# Side-chain replacements in a minibinder against UreF

The target is urease accessory protein UreF from Lecanorineae.

Target sequence: MSSITDEKTVTEEIARLEIQPTAARAQLNHSPPPPPASDSHPAFPPNGLPSHALLLLSDSALPLGSFAFSNGLESYLAHHPFPANPKAASEAFSHFLTLALTTLATTTLPYLLAAHRSPKQLPELDATLDACTLCPVARRASVAQGKALLTLWERALRTGAGDSPAALALAQFSLEMRKTPLHCDNDDELSGHFAPIWAAVTCAMGITLHESTYTFLFNHAKAVVSAAVRASVMGPYAAQGVLASGWLRGQIEDLMAKNWDVGIDDAAQGVPMCDLWLGRHELLYSRIFNS

Starting binder sequence: MWEFLQQILRNNGKHTMKGRFIFLFIYRALKRGYSEQEAAEILRLFLQRAKRAGQKDLSIFLVKPYVEEGIRLYREAQAQ

Folding the sequences together gives this model.
């Protein structure tokens, strides 16, 4: 069966490359393009253009941004109000933001990395993250955002993304989610956690792992800063100053570098996150946040 | 792999600490390259040892070292 319809030898494969270029050219199309032709004036190359998909998913008006929970800020402020002095308050906020980003990068980023690198593992990664997420508030926030992103993918983004292992994994994940019966006390096997779904969606849209990871952390920083503005602990211009700062960029890049090769076996567990939300204030700055 | 893990969640409940422990233990053993039967035996050997040692509460935050101990017990049993 397979031997008659398949090209069997290297010689036969080479002879047919010019006749059946699609699969071979698809692999070659992942190669860098040839050098530009002329220097008399620049041609319009596709190189260096911003990713259309990345710009779309970074938009604060996207339905994901409307799920901007306080990300632990309101609970933190209830236990540790910021000082009245404006400079001290600014330093306290920067410390909170650093803790929030570090917590996310150590507990959750390994699941994003794993899912982008191997989207077919999406169900296992979702279930593993759920098992490690003991804080009900953090779990609810992650699941709410993940389900919103999955809905957005299905209704708006899927048709433009084409076929890929990530797109197939998302389709299978969505199908499995719909098959789970709704019961008063049922345990759904799939939860819909945000980080692995974000990774699969960005992968399916051709967003690189580096871009996906940076934007994941930056979007979280935007949500925390937005919560600070809503809580009246930061003005809107100061908020934009934080988001534009080299300090924030450096924090994100640092966290990416530190966690780039961390597998899910070495991800920080969820109990320090719960301790932080419960307000164990003597150790608060060393705890992980939940949202 | 996923079908096996699904059955573990159904049988033990993903909201129980027992169910979370079993799921995390088995998943880590599978990721180390053990078969489903081997992962189950590794867990069995670990739980037997923990029971003899009087360990009453098994923390999900210690699953990684527990899996390493179970693998060690499994390798010792295979060497006999």
């Amino acid at each position: 069966m397979s031997s008659i319809t398949d090209e069997k030898t290297v010689t036969e494969e080479i002879a047919r490359l010019e006749i059946q270029p699609t699969a071979a050219r698809a692999q070659l199309n992942h190669s860098p393009p040839p050098p530009p032709a002329s220097d008399s004036h620049p041609a319009f190359p596709p190189n260096g253009l911003p990713s259309h998909a990345l710009l779309l998913l970074s938009d604060s008006a996207l339905p994901l941004g409307s799920f901007a929970f306080s990300n632990g800020l309101e609970s933190y402020l209830a236990h540790h109000p910021f000082p009245a002095n404006p400079k001290a308050a600014s330093e306290a906020f920067s410390h909170f933001l650093t803790l929030a980003l570090t917590t996310l990068a150590t507990t959750t980023l390994p699941y994003l990395l794993a899912a982008h690198r191997s989207p077919k593992q999406l169900p296992e990664l979702d279930a593993t993250l759920d098992a490690c997420t003991l804080c009900p508030v953090a779990r609810r926030a992650s699941v709410a955002q993940g389900k919103a992103l999955l809905t957005l993918w299905e209704r708006a983004l899927r048709t433009g993304a084409g076929d890929s292992p990530a797109a197939l994994a998302l389709a299978q994940f969505s199908l499995e989610m719909r098959k789970t019966p709704l019961h008063c006390d049922n345990d759904d096997e799939l939860s819909g956690h945000f980080a692995p779904i974000w990774a699969a969606v960005t992968c399916a849209m051709g967003i690189t792992l580096h871009e996906s990871t940076y934007t994941f952390l930056f979007n979280h920083a935007k949500a925390v800063v937005s919560a600070a503005v809503r809580a009246s602990v930061m003005g809107p211009y100061a908020a934009q100053g934080v988001l534009a700062s080299g300090w924030l960029r450096g924090q994100i890049e640092d966290l990416m570098a530190k966690n780039w090769d961390v597998g899910i076996d070495d991800a920080a567990q969820g109990v320090p996150m719960c301790d932080l939300w419960l307000g164990r204030h003597e150790l608060l700055y060393s705890r992980i946040f939940n949202s | 792999m996923w079908e096996f893990l699904q059955q573990i969640l159904r049988n033990n409940g993903k909201h129980t600490m027992k169910g979370r422990f079993i799921f995390l233990f088995i998943y880590r053993a599978l990721k180390r390259g053990y078969s489903e039967q081997e992962a189950a035996e590794i867990l069995r050997l670990f739980l037997q040892r923990a029971k003899r040692a009087g360990q009453k509460d098994l923390s999900i935050f210690l699953v990684k070292p527990y899996v390493e101990e179970g693998i060690r017990l499994y390798r010792e049993a295979q060497a006999q």

Every structure and every effect on binding described here is a computed prediction, not a measurement.

## Round 1: W2M+R28H

Q: Is the W2M+R28H variant worse at binding than the starting design, our first incumbent?

A: Yes, it is predicted to be far worse. In the incumbent, W2 on helix 1 lies against target P123, E124, A127 and L190, while R28 on helix 2 forms a salt bridge with target D265. The variant cannot be placed reliably on the target. Losing the broad tryptophan ring is a plausible cause, but the two replacements are not separated here.

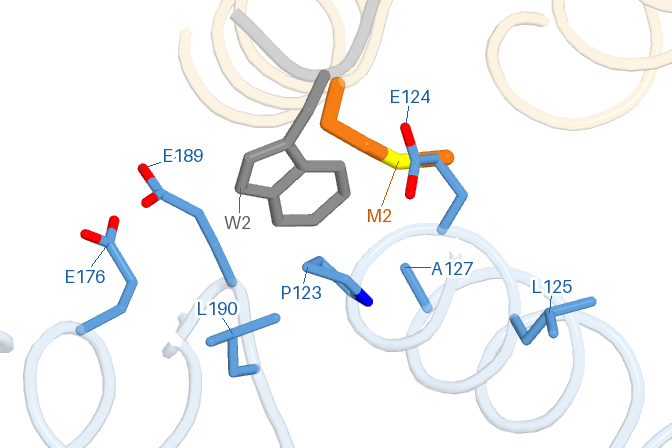
W2M on the incumbent's pose, with the old side chain gray, the new one orange, and target residues including P123, E124, A127 and L190 blue. In every panel, a dashed line is a polar contact in that particular model; the text follows the consensus of the predictions, so the two can differ.

## Round 2: F23V+Y27V

Q: Would you expect F23V+Y27V to destabilise the binder–target complex?

A: Yes, the predicted complex is greatly destabilised. On the incumbent's helix 2, F23 covers target A127 and T128, and Y27 meets target E124, T128 and I264. With valines, no convincing pose emerges. Short, beta-branched side chains probably fall short of this surface, and they also suit a helix less well.

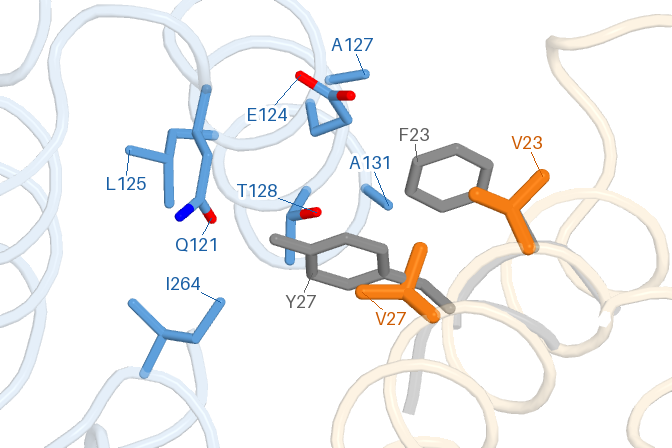
F23V+Y27V on the incumbent's pose, near target E124, A127, T128 and I264.

## Round 3: M1H+R10Y+K31L

Q: How would binding shift if the binder took on M1H+R10Y+K31L?

A: It is predicted to weaken sharply. The incumbent's M1 only grazes target E124, but R10 forms a salt bridge with target E189, and K31 hydrogen-bonds to target Q121. The variant's placement is uncertain. Removing positive charges that face an acidic surface may be the cost, though no single replacement can be blamed.

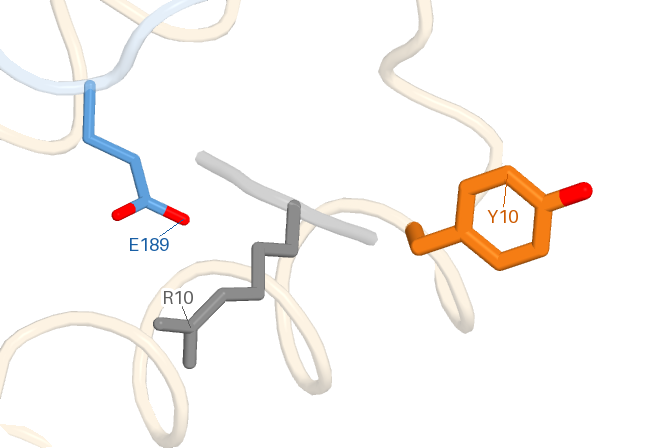
R10Y on the incumbent's pose, beside target E189.

## Round 4: W2V+H15R+Y27I

Q: Is the effect of W2V+H15R+Y27I on affinity positive, negative, or null?

A: Strongly negative, by prediction. Binder W2 and Y27 both lean on the region around target E124, and both become smaller, branched residues. Binder H15 brushes target R139, where an arginine could be repelled. Either explanation is reasonable, but the variant offers no dependable pose against which to check them.

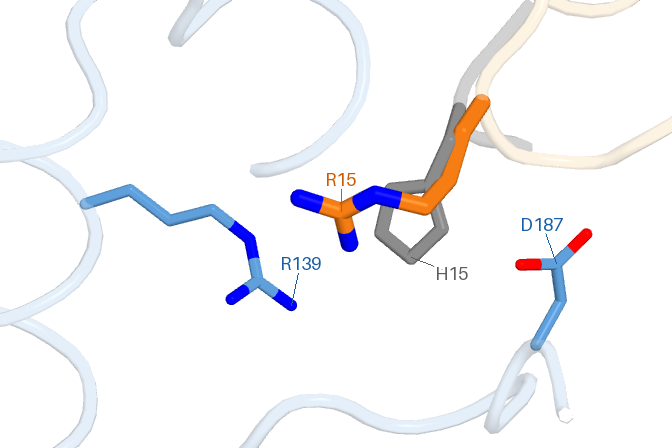
H15R on the incumbent's pose, near target R139 and D187.

## Round 5: L24A

Q: Hypothetically, would L24A make this binder worse at binding the target or better?

A: Much worse, in the prediction. Binder L24, on helix 2, nestles against target A131 and C132, and the alanine variant finds no trustworthy fit. This replacement stands alone, so the loss belongs to position 24. The small target side chains probably leave a hollow that leucine fills and a methyl group cannot.

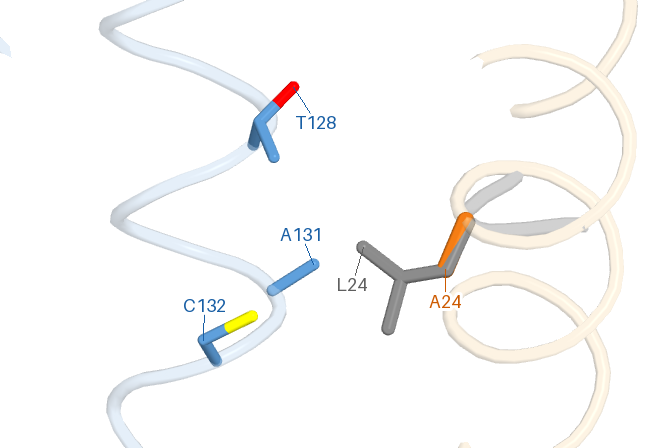
L24A on the incumbent's pose, facing target T128, A131 and C132.

## Round 6: L9R+N12F

Q: Is the L9R+N12F variant worse at binding than the incumbent?

A: No, it is predicted to be far better, and it becomes the incumbent. On binder helix 1, L9 merely rests against target E189. R9 instead forms a salt bridge with target D130, hydrogen-bonds to the E189 backbone and touches A127. Elsewhere, binder W2 gains a hydrogen bond to target E189, while binder Q6 loses its bonds to target E176 and E189.

Binder position 12 has no consistent target contact before or after. A long cation reaching into an acidic patch is therefore the likelier explanation, although L9R is not tested alone.

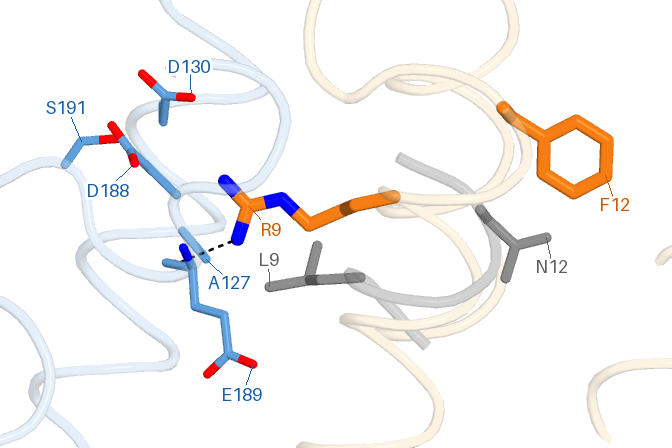
L9R+N12F with target A127, D130 and E189.

## Round 7: F23S+L24Q+K56D

Q: Would you expect F23S+L24Q+K56D to destabilise the complex?

A: Yes, the computed loss of stability is large. Binder F23 and L24 together cover target A127, T128, A131 and C132, whereas binder K56, in a loop, has no lasting partner on the target. The variant has no credible docking position. Polar side chains probably serve this largely nonpolar patch poorly, though the charge reversal may also contribute.

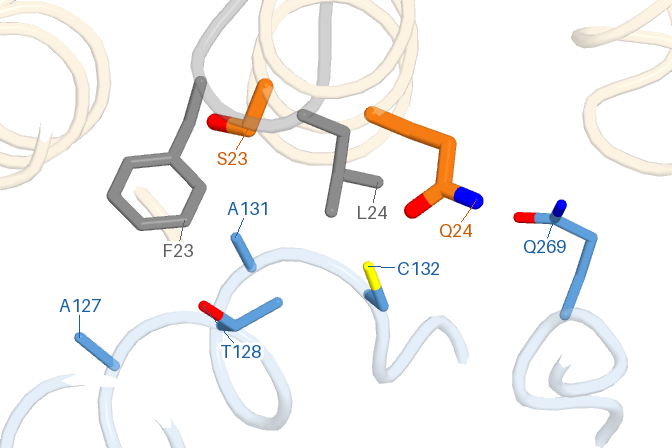
F23S+L24Q with target A127, T128, A131 and C132.

## Round 8: R9M+F61S

Q: How would binding shift if the binder took on R9M+F61S?

A: It is predicted to weaken. Binder M9 touches target A127 and E189 but lacks arginine's salt bridge to target D130 and its backbone hydrogen bond. In a binder loop, F61 lies against target L134 and L284, whereas S61 only skims target Q269. The binder moves and its Q6 regains hydrogen bonds, apparently too little to offset the lost charge pair, the lost ring, or both.

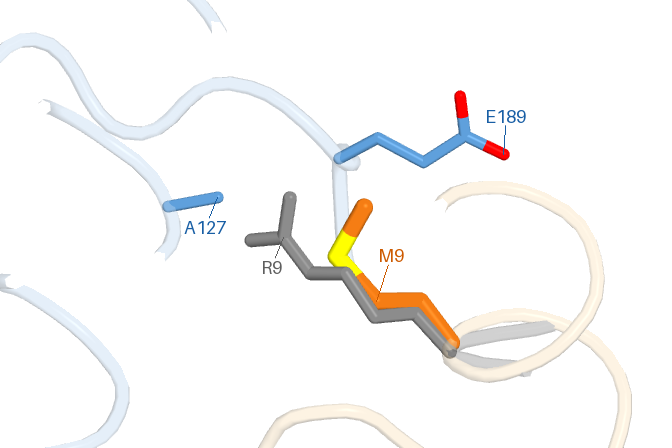
R9M near target A127 and E189, with the old binder laid onto the new pose.

## Round 9: M1Y+H15N+K31Q

Q: Is the effect of M1Y+H15N+K31Q on affinity positive, negative, or null?

A: The predicted effect is negative and large. The incumbent's loop residue H15 now hydrogen-bonds to target D130 and R139, whereas N15 hardly reaches R139. Binder position 1 remains marginal, position 31 loses a faint contact with target Q121, and the pose changes. The histidine's bonds are the most visible loss and so the leading suspect.

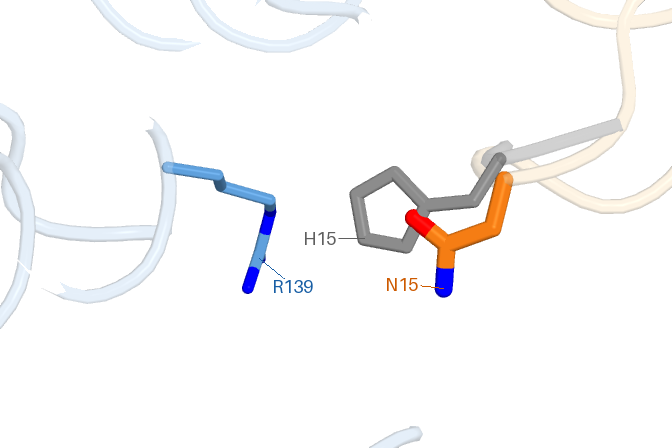
H15N beside target R139, with the old binder laid onto the new pose.

## Round 10: K18M+L47F

Q: Hypothetically, would K18M+L47F make binding worse or better?

A: Worse, as modelled. Binder K18, on helix 2, lightly touches target I288, and L47, on helix 3, sits against target F289. Neither new residue holds a target contact, and binder W2 stops packing against target E189. Phenylalanine may be the wrong shape here: a larger hydrophobic residue does not guarantee more contact.

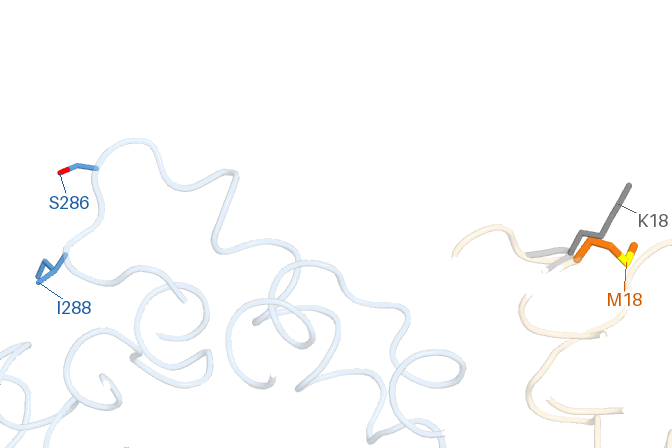
K18M near target S286 and I288.

## Round 11: Y27R+K31H+D57E

Q: Is the Y27R+K31H+D57E variant worse at binding than the incumbent?

A: No, its predicted binding is better, and all three replacements carry forward. In a shifted pose, binder R27 keeps tyrosine's contacts with target E124 and I264, reaches T128, and adds salt bridges to E124 and D265. Binder H31 hydrogen-bonds to target E124, where K31 only grazes target Q121. Binder position 57 trades a salt bridge with target R287 for contact with target T22.

Arginine plausibly supplies the reach that valine and isoleucine lack at position 27, plus a complementary charge. Its share of the gain is not isolated.

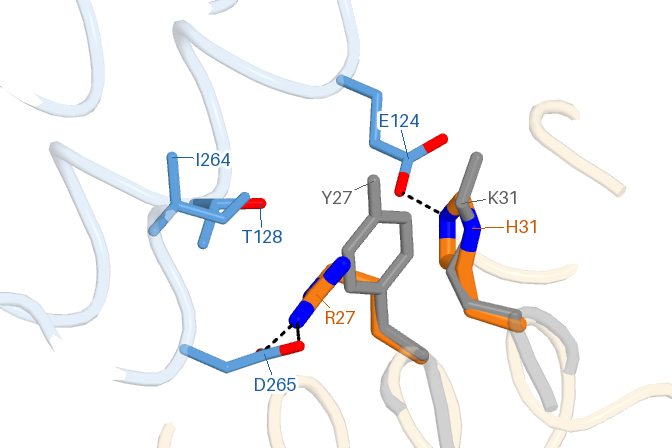
Y27R+K31H with target E124, T128, I264 and D265, the old binder laid onto the new pose.

## Round 12: R28M

Q: Would you expect R28M to destabilise the complex?

A: No, the complex is predicted to be stabilised, and this variant takes over as incumbent. Binder M28 gives up the salt bridge to target D265 but still lies against that residue. Binder R10 switches its salt bridge from target D188 to E189, which binder Q6 now also leans on. With binder R27 already paired to D265, a second cation may be redundant, and a long neutral side chain may suffice.

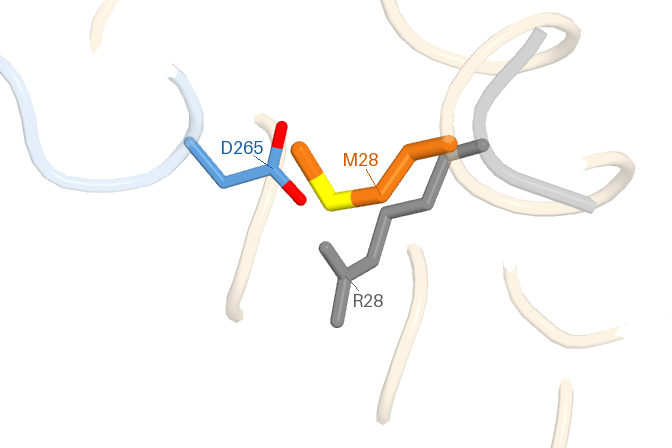
R28M beside target D265.

## Round 13: R20E+F23S+F61W

Q: How would binding shift if the binder took on R20E+F23S+F61W?

A: It is expected to weaken severely. On binder helix 2, R20 hydrogen-bonds to the backbone of target D130, A131 and T133. Glutamate cannot donate such bonds and brings negative charge near D130. F23S removes the ring over target A127, T128 and A131, while F61W adds bulk beside target L134 and Q269. No reliable pose results, so the causes remain entangled.

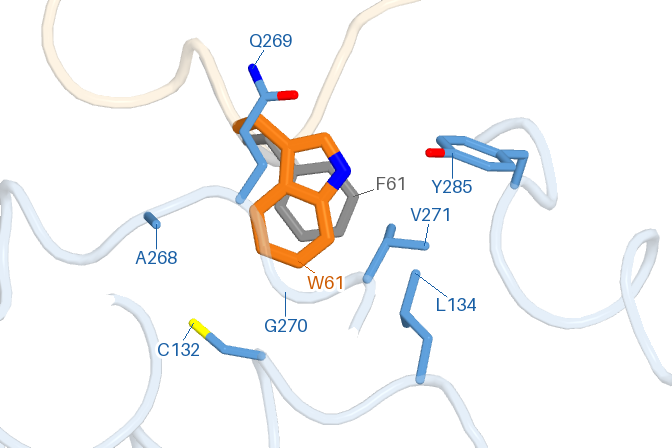
F61W on the incumbent's pose, near target L134, Q269 and V271.

## Round 14: H15F+E57I+I60Y

Q: Is the effect of H15F+E57I+I60Y on affinity positive, negative, or null?

A: The computed effect is strongly negative. Binder F15 still rests on target R139 but cannot make histidine's hydrogen bonds to D130 and R139. Binder Y60 loses isoleucine's contact with target L134, position 57 has no stable target partner in either design, and the binder shifts. A ring alone seems insufficient at position 15, although I60Y may matter as much.

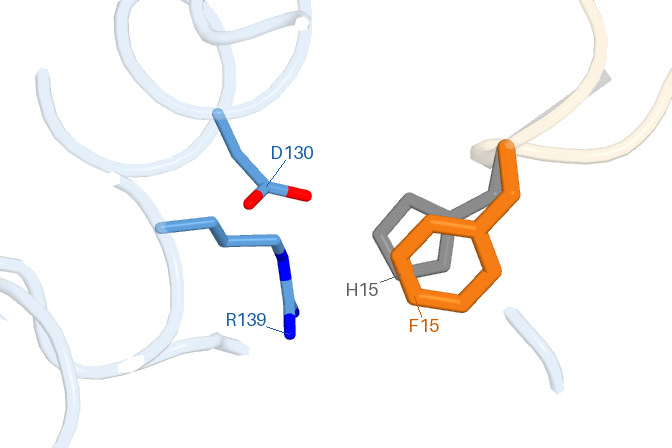
H15F near target D130 and R139, with the old binder laid onto the new pose.

## Round 15: L5V+M28A

Q: Hypothetically, would L5V+M28A make binding worse or better?

A: Far worse, according to the prediction. Binder L5, on helix 1, touches target E124, and binder M28 touches target D265. Both contacts vanish with the shorter side chains, and binder R9 loses its hydrogen bond to the backbone of target A127. Length probably matters at one or both positions, even against charged neighbours.

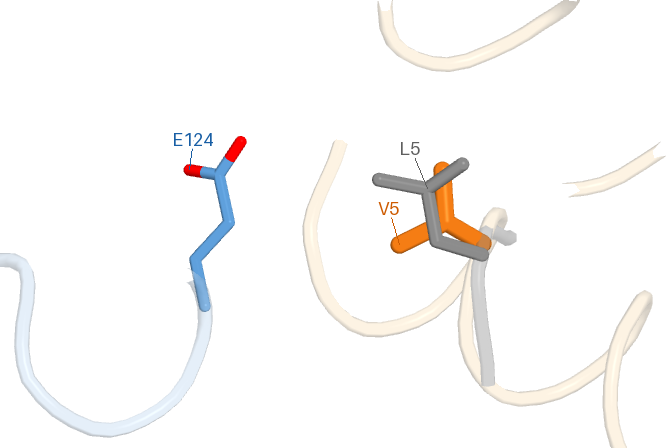
L5V beside target E124.

## Round 16: E57D

Q: Is the E57D variant worse at binding than the incumbent?

A: No, the two are predicted to be comparable, and the incumbent stays. Neither acid holds a consistent target contact from this binder loop. This suggests that the gain in round 11 comes mainly from Y27R, K31H or both.

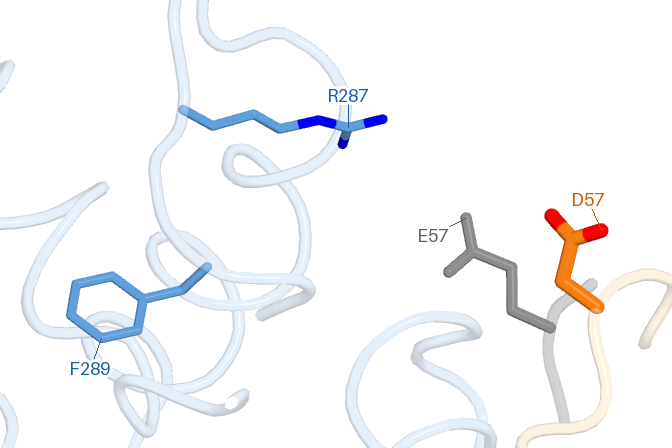
E57D with target R287 and F289.

## The design carrying L9R+N12F+Y27R+R28M+K31H+D57E

The best design overall is the incumbent from round 12. It is predicted to bind far better than the start, with a confidently modelled interface.

Final sequence: MWEFLQQIRRNFGKHTMKGRFIFLFIRMALHRGYSEQEAAEILRLFLQRAKRAGQKELSIFLVKPYVEEGIRLYREAQAQ

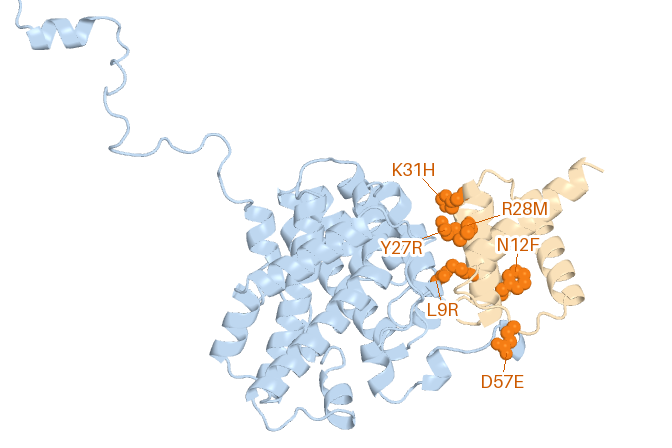
The whole final complex, with the target pale blue, the binder pale orange and side chains that differ from the start as orange spheres.

## What this target wants from a binder

The predictions favour a nonpolar centre, with binder F23 and L24 covering target A127, T128, A131 and C132. The evidence is most direct for L24. Around them, binder W2 and L5 pack near target E124, and binder I60 and F61 cover target L134.

On the acidic surroundings, they favour well-placed arginines: binder R9 at target D130, R10 at target E189, R27 between target E124 and D265, and R20 along the target backbone. Histidine suits binder position 15, bonding to target D130 and R139, and position 31, bonding to target E124. Once R27 is present, methionine is preferred to arginine at position 28.

The predictions disfavour small or polar residues at binder positions 23 and 24, shortened side chains at 2, 5, 27 and 28, and loss of the hydrogen bonds made at 9, 15 and 20. Most of these preferences come from grouped replacements, so they are less certain for any single position.